Mutating a nanobody against a DUF3298 domain-containing protein

The target is a DUF3298 domain-containing protein, with this sequence: MRLLKFAALGSLVVLLSACQSLFKPGLDDPLPTERLASEHLKPGCQGEQCPLVNIDTLKFPDEPQLDPIVERALLEMTRENNETPLPASLAAYERQFLDSAEPGWSSYLQAKVREQHDGLVIIELSSYLFTGGAHGMPGRGFINYDRRQHKVLSLQDMLVPGQEEAFWKQAELAHKAWLLANKLDQDADFQKTWPFQRTPHVALTFGAVTLKYDAYSIAPYSYAHPELKIPYPRLNGIVKPNLFPGRG

The starting binder is a nanobody, numbered sequentially along its chain: QVQLVETGGGLVQPGGSLRLSCTASGFTLYILASNWVRQAPGKGLEWLSGISGGSGDTYYADSVKGRFTISRDNAKNTLYLQMNSLQPDDTAVYFCAKGIDDIAMPLIAVADTIWGQGTQVTVSS

Predicted complex (target, then binder):
Amino acid sequence: MRLLKFAALGSLVVLLSACQSLFKPGLDDPLPTERLASEHLKPGCQGEQCPLVNIDTLKFPDEPQLDPIVERALLEMTRENNETPLPASLAAYERQFLDSAEPGWSSYLQAKVREQHDGLVIIELSSYLFTGGAHGMPGRGFINYDRRQHKVLSLQDMLVPGQEEAFWKQAELAHKAWLLANKLDQDADFQKTWPFQRTPHVALTFGAVTLKYDAYSIAPYSYAHPELKIPYPRLNGIVKPNLFPGRG
Amino acid sequence: QVQLVETGGGLVQPGGSLRLSCTASGFTLYILASNWVRQAPGKGLEWLSGISGGSGDTYYADSVKGRFTISRDNAKNTLYLQMNSLQPDDTAVYFCAKGIDDIAMPLIAVADTIWGQGTQVTVSS
């Protein structure tokens, strides 16, 4: 008699817990992606010098409003300056590039999910343009998409109001750590030639905030695209508390 | 579709040699950098060697310098790794990976979005 009463009560508690788990918001689950990768040569060209475009991007079936955001961000990376018209689509860009390309030219555009956590989708953008010379011109970028707000976060959106200078002070400390890790902390000539500067490329990655640098910014080309890491404990009162990752 | 396929692995005795091949399908290999990486049992990824896009400049990790040679055949769309003087420590799955620009980059080669399924190399008596 007593065991049946406890069993019935225990079953109700388990069912309520299971129901709560079943109605849990899907924001902890990764947003699924569909990879779209292609490479096309200039029509009618044969041989090793054929101009090409390689587009390796993705779509988000369960968040389709992110698709045009990614496309536009990649297209912005193709512009030489603000006066250059933005291509209408990646397909239009490909046609325009191949139509005008000289032998040996190539253009690469990539978007990939770097991380997803805590309702954030961190998309890393890469470009490479070769139009002759010793090497091509690479580009980098990030999209920090907040699924809760359906919004791309700017740096201003990430920071507690008035805390931008404090953020960049923490970035300077991360730069010193990067110098130490590369055995450059005692190299006064390197530091004079390649001083700290701010970057537009900020990502809310899980372990730390990542600052990514374009080539030739804080180091020569042989260092590619340096990444600085600011641990979240150092960003208390600087980055908005709701953007701090949970324990994964 | 766009893919990389590694071949040429196998069992070899200490001091022996192997030549690995990596063939690209659906894209042109020689424009961007290409790299060889390996993963030994229970270890992380280790960058071994890279070849720059276009120019074909080559780079090697200290652990393989003088023993391994990277090369590329543009007409066959194929990357090679000639491995000499193999030791038991060279036992791993070997992968080729497409770079994201024209520099062979020892520090971030594993960030590439296209790489093959790998080929097993086992060095033992």
């Amino acid at each position: 008699m007593r065991l049946l009463k406890f069993a019935a009560l225990g079953s109700l508690v388990v069912l309520l817990s299971a129901c709560q788990s079943l109605f849990k918001p899907g924001l902890d689950d990764p947003l699924p992606t569909e990879r779209l990768a292609s490479e096309h040569l200039k029509p009618g060209c044969q041989g090793e010098q054929c101009p090409l475009v390689n587009i390796d991007t993705l779509k988000f079936p369960d968040e389709p409003q992110l698709d045009p955001i990614v496309e536009r961000a990649l297209l912005e990376m193709t512009r030489e300056n603000n006066e250059t018209p933005l291509p209408a689509s990646l397909a239009a860009y490909e046609r325009q590039f191949l139509d005008s390309a000289e032998p040996g030219w190539s253009s690469y555009l990539q978007a990939k999910v770097r991380e997803q956590h805590d309702g954030l989708v961190i998309i890393e953008l890469s470009s490479y343009l070769f139009t002759g010379g010793a090497h091509g011109m690479p580009g980098r970028g990030f999209i920090n998409y907040d699924r809760r707000q359906h919004k791309v976060l700017s740096l201003q959106d990430m920071l507690v109001p008035g805390q931008e200078e404090a953020f960049w002070k923490q970035a300077e400390l991360a730069h010193k750590a990067w110098l130490l890790a590369n055995k450059l902390d005692q190299d006064a000539d390197f530091q004079k030639t390649w001083p700290f500067q701010r970057t537009p490329h900020v990502a809310l990655t899980f372990g730390a905030v990542t600052l990514k640098y374009d080539a030739y910014s804080i180091a020569p080309y042989s260092y590619a695209h340096p990444e600085l890491k600011i641990p979240y404990p150092r960003l208390n009162g600087i980055v908005k508390p709701n953007l701090f990752p949970g324990r994964g | 579709q766009v893919q990389l396929v590694e071949t040429g692995g196998g069992l070899v005795q200490p001091g022996g040699s192997l030549r690995l091949s990596c063939t690209a399908s659906g894209f042109t290999l020689y424009i961007l950098a290409s790299n060889w990486v390996r993963q030994a049992p229970g270890k992380g990824l280790e960058w071994l060697s890279g070849i720059s896009g276009g120019s074909g400049d080559t780079y090697y990790a200290d652990s393989v310098k003088g023993r391994f040679t990277i090369s590329r055949d543009n007409a066959k769309n194929t990357l090679y790794l000639q491995m000499n003087s193999l030791q038991p420590d060279d036992t791993a799955v070997y992968f080729c990976a497409k770079g994201i620009d024209d520099i062979a980059m020892p520090l971030i080669a594993v960030a590439d979005t296209i790489w093959g399924q790998g080929t097993q190399v086992t060095v033992s008596s």

All structures and binding effects described here come from computation, and none has been measured.

Round 1 makes p.Ile31Arg in the binder's CDR1 loop, and the predicted interaction gains strength over the starting design. Ile31 rests against the target's Leu52 and Tyr108. Arginine gives up Tyr108, keeps Leu52 and forms hydrogen bonds to the target backbone at Glu48 and Cys50. Its long stem and polar tip seem to suit a spot where exposed backbone borders a hydrophobic side chain, even though binder Asp102 loses a hydrogen bond to target Gly136. This variant becomes the baseline, the design that further mutations build on and are compared with.

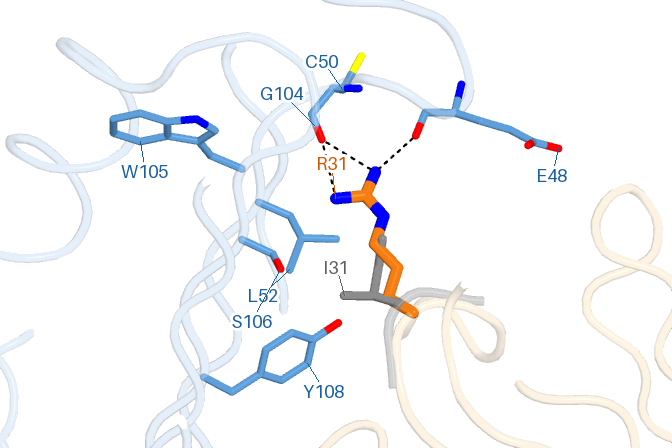
Close-up of p.Ile31Arg, with the old side chain gray, the new one orange, and target residues including Glu48, Cys50 and Leu52 blue. Only one of the repeated predictions is pictured each time, with dashes for its possible hydrogen bonds; the discussion ignores those that don't recur across predictions.

Round 2 tries p.Ala111Asp in CDR3, and predicted binding persists essentially unchanged. Alanine only grazes target Lys112. Aspartate makes a backbone hydrogen bond to that residue and a salt bridge to target Lys212, but it also sits near the target's negative Glu124, and binder Thr113 loses its own backbone bond to Lys112. The gains and costs may cancel, and Ala111 stays.

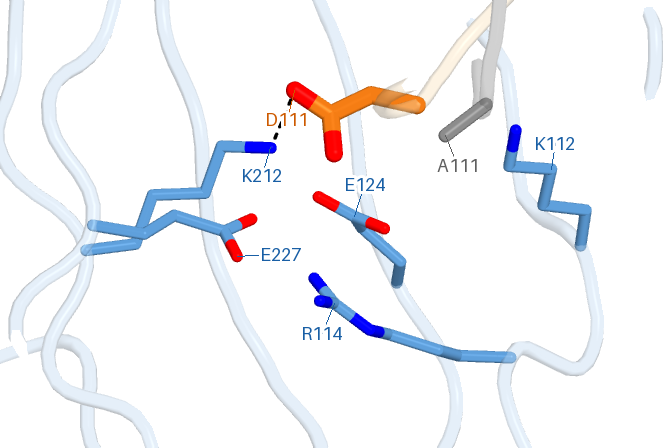
The p.Ala111Asp site with target Lys112, Glu124 and Lys212.

Round 3 pairs p.Gly26Glu with p.Arg31His in CDR1, and following these mutations, computed binding is reduced. In the baseline, Gly26 lightly brushes target Glu39, while Arg31 bonds to the target backbone. The variant cannot be placed reliably on the target, so its contacts are unknown. Histidine may be too short, or the new glutamate may repel Glu39, but the effects cannot be separated. Neither is kept.

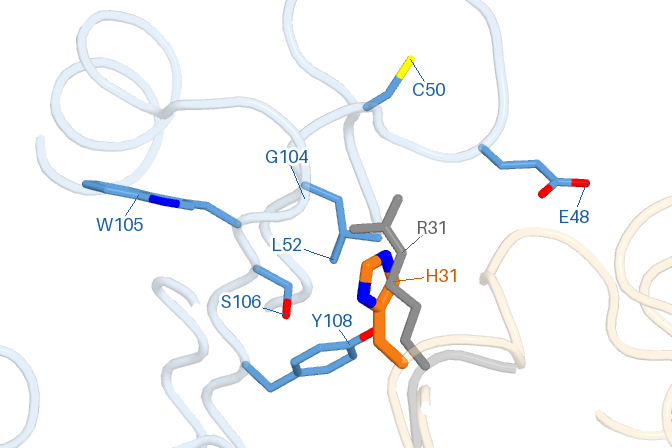
The p.Arg31His site with target Glu48, Cys50 and Leu52.

In round 4, were the binder to take on p.Arg31Leu, the expected result would be a large loss of binding. No dependable structure emerges, but a leucine side chain cannot supply arginine's hydrogen bonds to target Glu48 and Cys50. Together with the original isoleucine, this suggests that hydrophobic contact alone serves this position poorly. Arg31 stays.

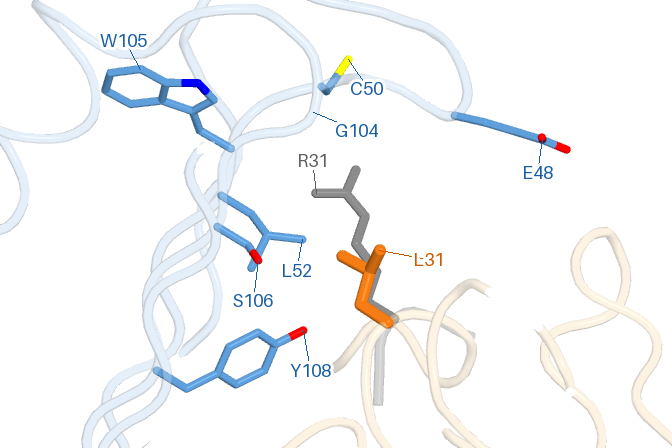
A view of p.Arg31Leu beside target Glu48, Cys50, Leu52 and Tyr108.

Round 5 tests p.Ala111His, and according to the prediction, this variant binds better than the baseline. Where alanine hardly reaches target Lys112, histidine makes a backbone hydrogen bond to it, and also leans against and hydrogen bonds to target Arg114. Elsewhere, binder Asn74 meets target Glu48 and binder Ile100 meets target Tyr108. Aspartate makes the same backbone bond without benefit, so the advantage may lie in reaching Arg114 without bringing a negative charge. His111 joins the baseline.

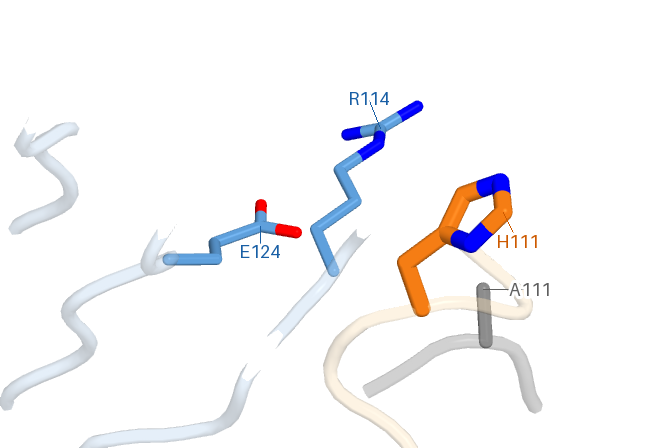
The p.Ala111His site with target Arg114 and Glu124.

When p.Ile100Gln in CDR3 is modeled in round 6, the complex is essentially unaffected. Isoleucine lies against Tyr108, Gln110 and Ser126 on the target's strands. Glutamine loses Tyr108 but holds the others, which appears to be enough. The baseline keeps Ile100.

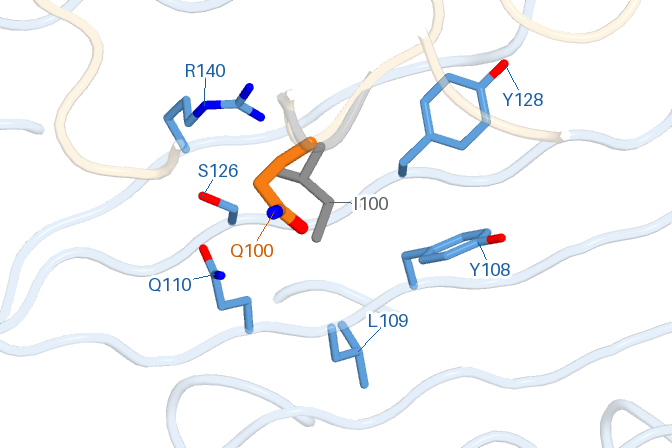
A view of p.Ile100Gln among target Tyr108, Gln110 and Ser126.

Round 7 brings p.Ile103Leu, also in CDR3, and the predicted interaction keeps about the strength of the baseline. Isoleucine touches Tyr221 and Ala224 in a target loop, whereas leucine touches only Tyr221. Either hydrophobic shape seems able to cover the aromatic ring, and Ile103 remains.

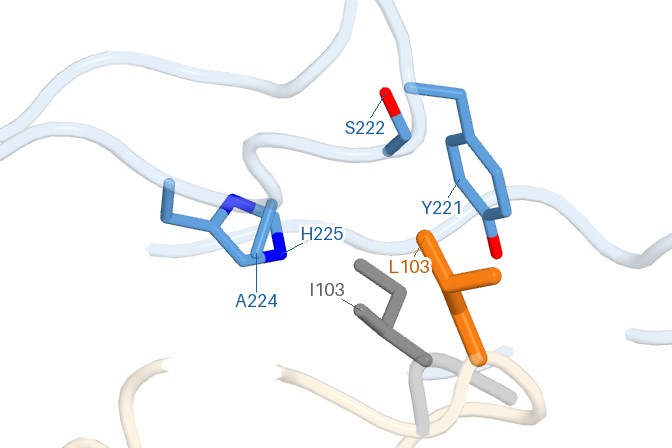
The p.Ile103Leu site with target Tyr221 and Ala224.

For the p.Asp112Ser variant in round 8, computed binding improves. This CDR3 aspartate forms salt bridges with target Arg140 and Lys212, but lies close to target Glu124. Serine trades all of that for a backbone hydrogen bond to target Gln110. Salt bridges are not automatically a net gain: here, the nearby repulsion and the cost of pulling a charge out of water may outweigh them. Ser112 is carried forward.

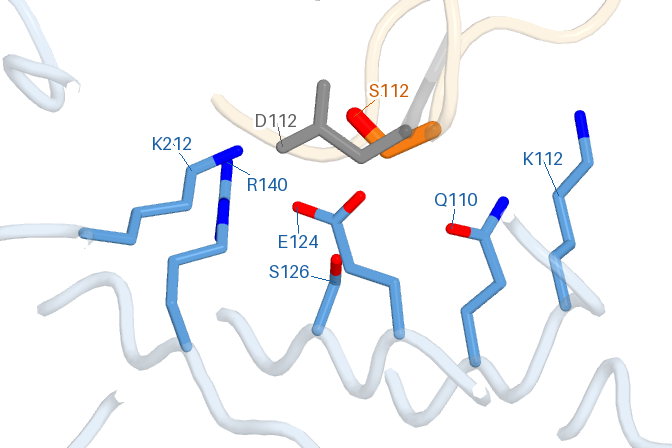
A view of p.Asp112Ser with target Gln110, Glu124, Arg140 and Lys212.

Following p.Asp101Ile in round 9, predicted binding is sharply reduced. Asp101, in CDR3, sits against target Tyr128 and forms a salt bridge with target Arg140. The variant's placement is uncertain, but isoleucine has no charge to offer the arginine, which is a plausible reason for the drop. Asp101 stays.

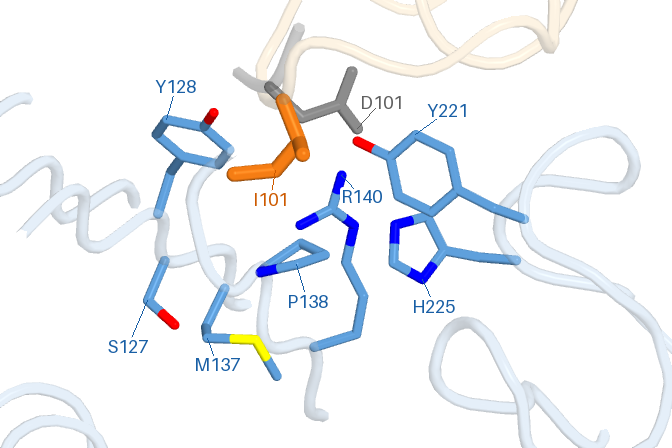
The p.Asp101Ile variant laid onto the earlier design's pose, with target Tyr128 and Arg140.

In round 10, were the binder to take on p.Leu107Ser in CDR3, the expected result would be little change in binding. Leucine rests on target Tyr223, while serine makes no lasting contact. That hydrophobic contact apparently contributes little, and the baseline is left as it is.

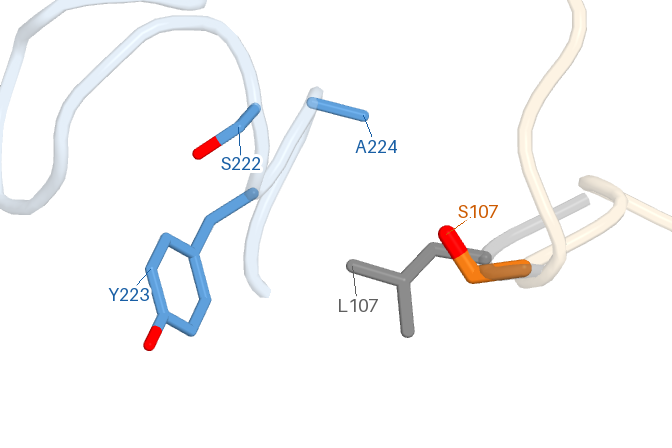
The p.Leu107Ser site with target Ser222, Tyr223 and Ala224.

Round 11 combines p.Arg31Asn and p.Asp101Glu, and according to the prediction, the variant binds far worse than the baseline. There is no trustworthy structure to inspect. Asparagine may fall short of the target backbone at Glu48 and Cys50, and the longer glutamate may misplace the charge that pairs with target Arg140. Either or both could be responsible, and both are dropped.

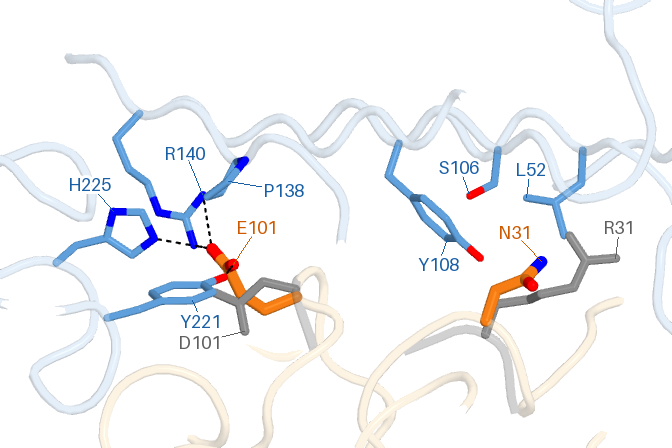
The p.Arg31Asn and p.Asp101Glu sites with target Leu52, Tyr108, Arg140 and Tyr221.

When p.Leu32Lys in CDR1 is modeled in round 12, the complex is strongly destabilized. Leucine nestles against the target's Tyr108 and Tyr128. Lysine's contacts cannot be assigned with confidence, but burying its charge in this aromatic patch is probably costly. Leu32 is retained.

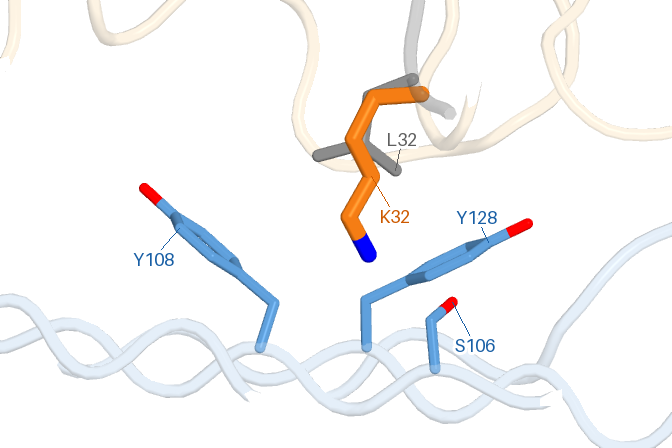
A view of p.Leu32Lys with target Ser106, Tyr108 and Tyr128.

Round 13 makes p.Thr28Tyr in CDR1, and the predicted interaction loses strength against the baseline. Threonine hydrogen bonds to target Glu39 through both its backbone and its side chain. Tyrosine keeps the backbone bond and reaches target Leu41, but that contact seems a poor exchange for a short, well-placed hydroxyl. Thr28 stays.

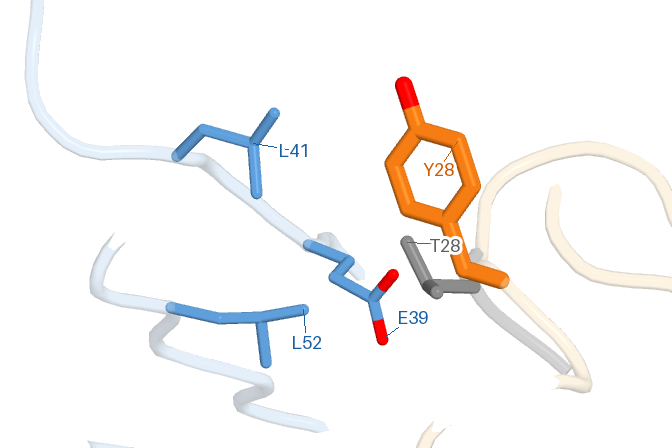
The p.Thr28Tyr site with target Glu39, Leu41 and Leu52.

For the p.Ile100Asn variant in round 14, modeled binding deteriorates. Asparagine hydrogen bonds to target Gln110 and Ser126 and still lies against Ser126, but it loses isoleucine's close packing with Gln110 and Tyr108. Binder Arg31 picks up a contact with that tyrosine. Since glutamine is tolerated here, polarity alone is an unlikely explanation, and the shorter amide may simply fill the space less well. Ile100 remains.

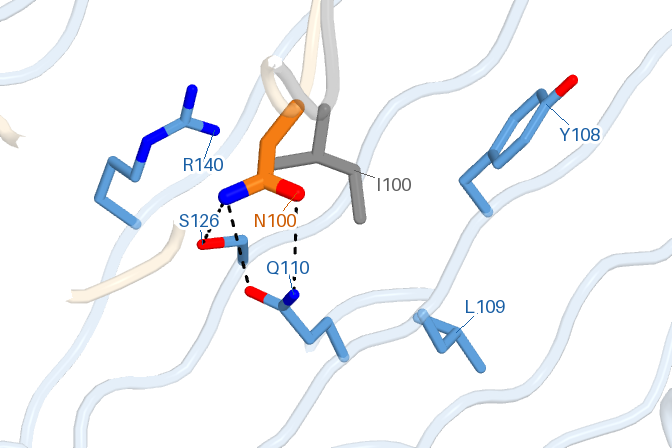
A view of p.Ile100Asn among target Tyr108, Gln110 and Ser126.

Following p.Ala109Asp in round 15, predicted binding is enhanced. This CDR3 alanine only skims target Lys212, whereas aspartate forms salt bridges with both Lys212 and Arg140, despite the target's nearby Glu124 and Glu227. Binder Ser112 also gains a hydrogen bond to Arg140 and binder Asp102 meets target His135, while binder Ile103 leaves target Ala224. The salt bridge partners are the ones given up in round 8, so position 109 may present the charge at a better angle or distance. Asp109 joins the baseline.

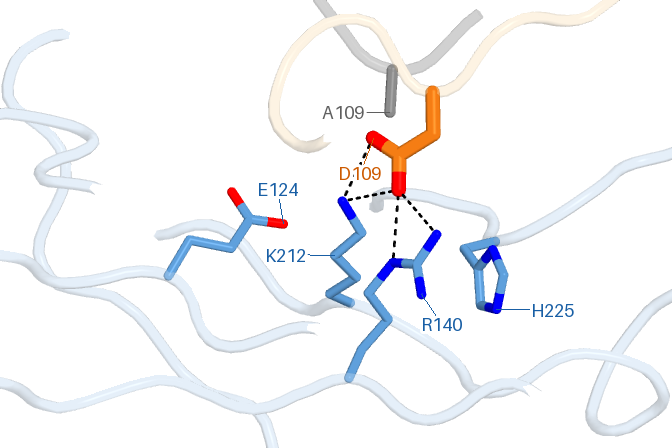
The p.Ala109Asp site with target Glu124, Arg140 and Lys212.

In round 16, were the binder to take on p.Ser112Met, the expected result would be a large loss of binding. Serine's hydrogen bonds to target Gln110 and Arg140 disappear, and methionine makes only glancing contact with target Lys112. Binder Asp109 also loses its bridge to Arg140 and binder Thr113 its backbone bond to Lys112, although binder Ile103 regains target Ala224. The bulkier side chain appears to push this stretch of CDR3 out of position. Ser112 stays.

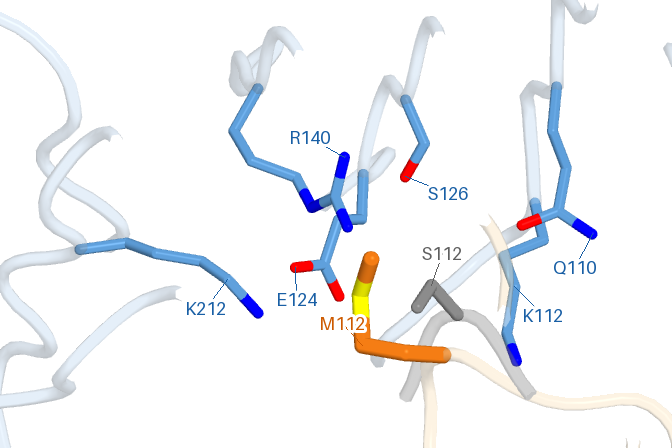
A view of p.Ser112Met with target Gln110, Lys112 and Arg140.

Round 17 combines p.Gly54Asn in CDR2 with p.Met105Ser in CDR3, and according to the prediction, the variant binds better than the baseline. Glycine has no stable partner, but asparagine settles against target Phe130 and hydrogen bonds to the backbone of target Ala134. Serine gives up methionine's contacts with target Tyr221, Ser222 and Ala224, and binder Asp102 lets go of target Tyr128 and His135. The new CDR2 contacts could explain the gain, but neither mutation is tested alone. Both are kept.

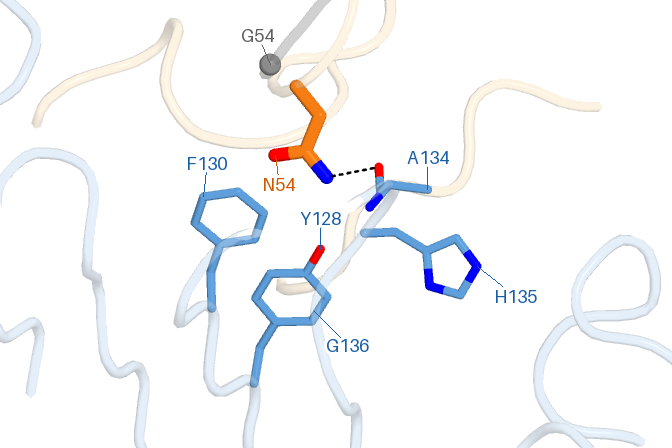
The p.Gly54Asn site with target Phe130, Ala134 and His135.

The best design overall carries p.Ile31Arg, p.Gly54Asn, p.Met105Ser, p.Ala109Asp, p.Ala111His and p.Asp112Ser. It is predicted to bind far better than the starting nanobody, and its interface is modeled with confidence.

Its sequence is: QVQLVETGGGLVQPGGSLRLSCTASGFTLYRLASNWVRQAPGKGLEWLSGISGNSGDTYYADSVKGRFTISRDNAKNTLYLQMNSLQPDDTAVYFCAKGIDDIASPLIDVHSTIWGQGTQVTVSS

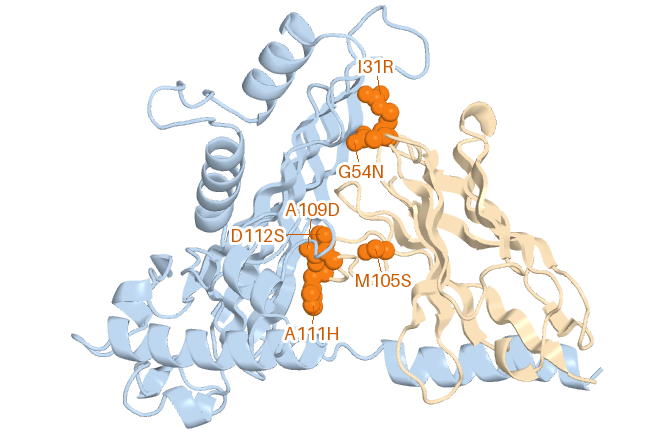
The whole final complex, with the target pale blue, the binder pale orange, and side chains that differ from the start as orange spheres.

Against this target, the predictions favor an interface carried mainly by CDR1 and CDR3. In CDR1, they favor a short hydroxyl side chain at position 28 for target Glu39, arginine at 31 to reach the target backbone around Glu48 and Cys50, and a hydrophobic leucine at 32 against target Tyr108 and Tyr128.

In CDR3, they favor a side chain that fills position 100, such as isoleucine or glutamine, aspartate at 101 for target Arg140, and aspartate at 109 for target Arg140 and Lys212. Histidine at 111 engages target Arg114, and a small, neutral serine at 112 seems to let the binder backbone lie close to the target's strands. Asparagine at 54 in CDR2 and serine at 105 are favored as a pair, while binder positions 103 and 107 tolerate the substitutions tried.

The predictions argue against a purely hydrophobic residue at binder position 31 or 101, lysine at 32, asparagine at 100, and bulk at 28 or 112. Negative charge needs careful placement, because the target's Arg140 and Lys212 have acidic neighbors: aspartate is predicted to help at binder position 109, make little difference at 111, and do worse than serine at 112.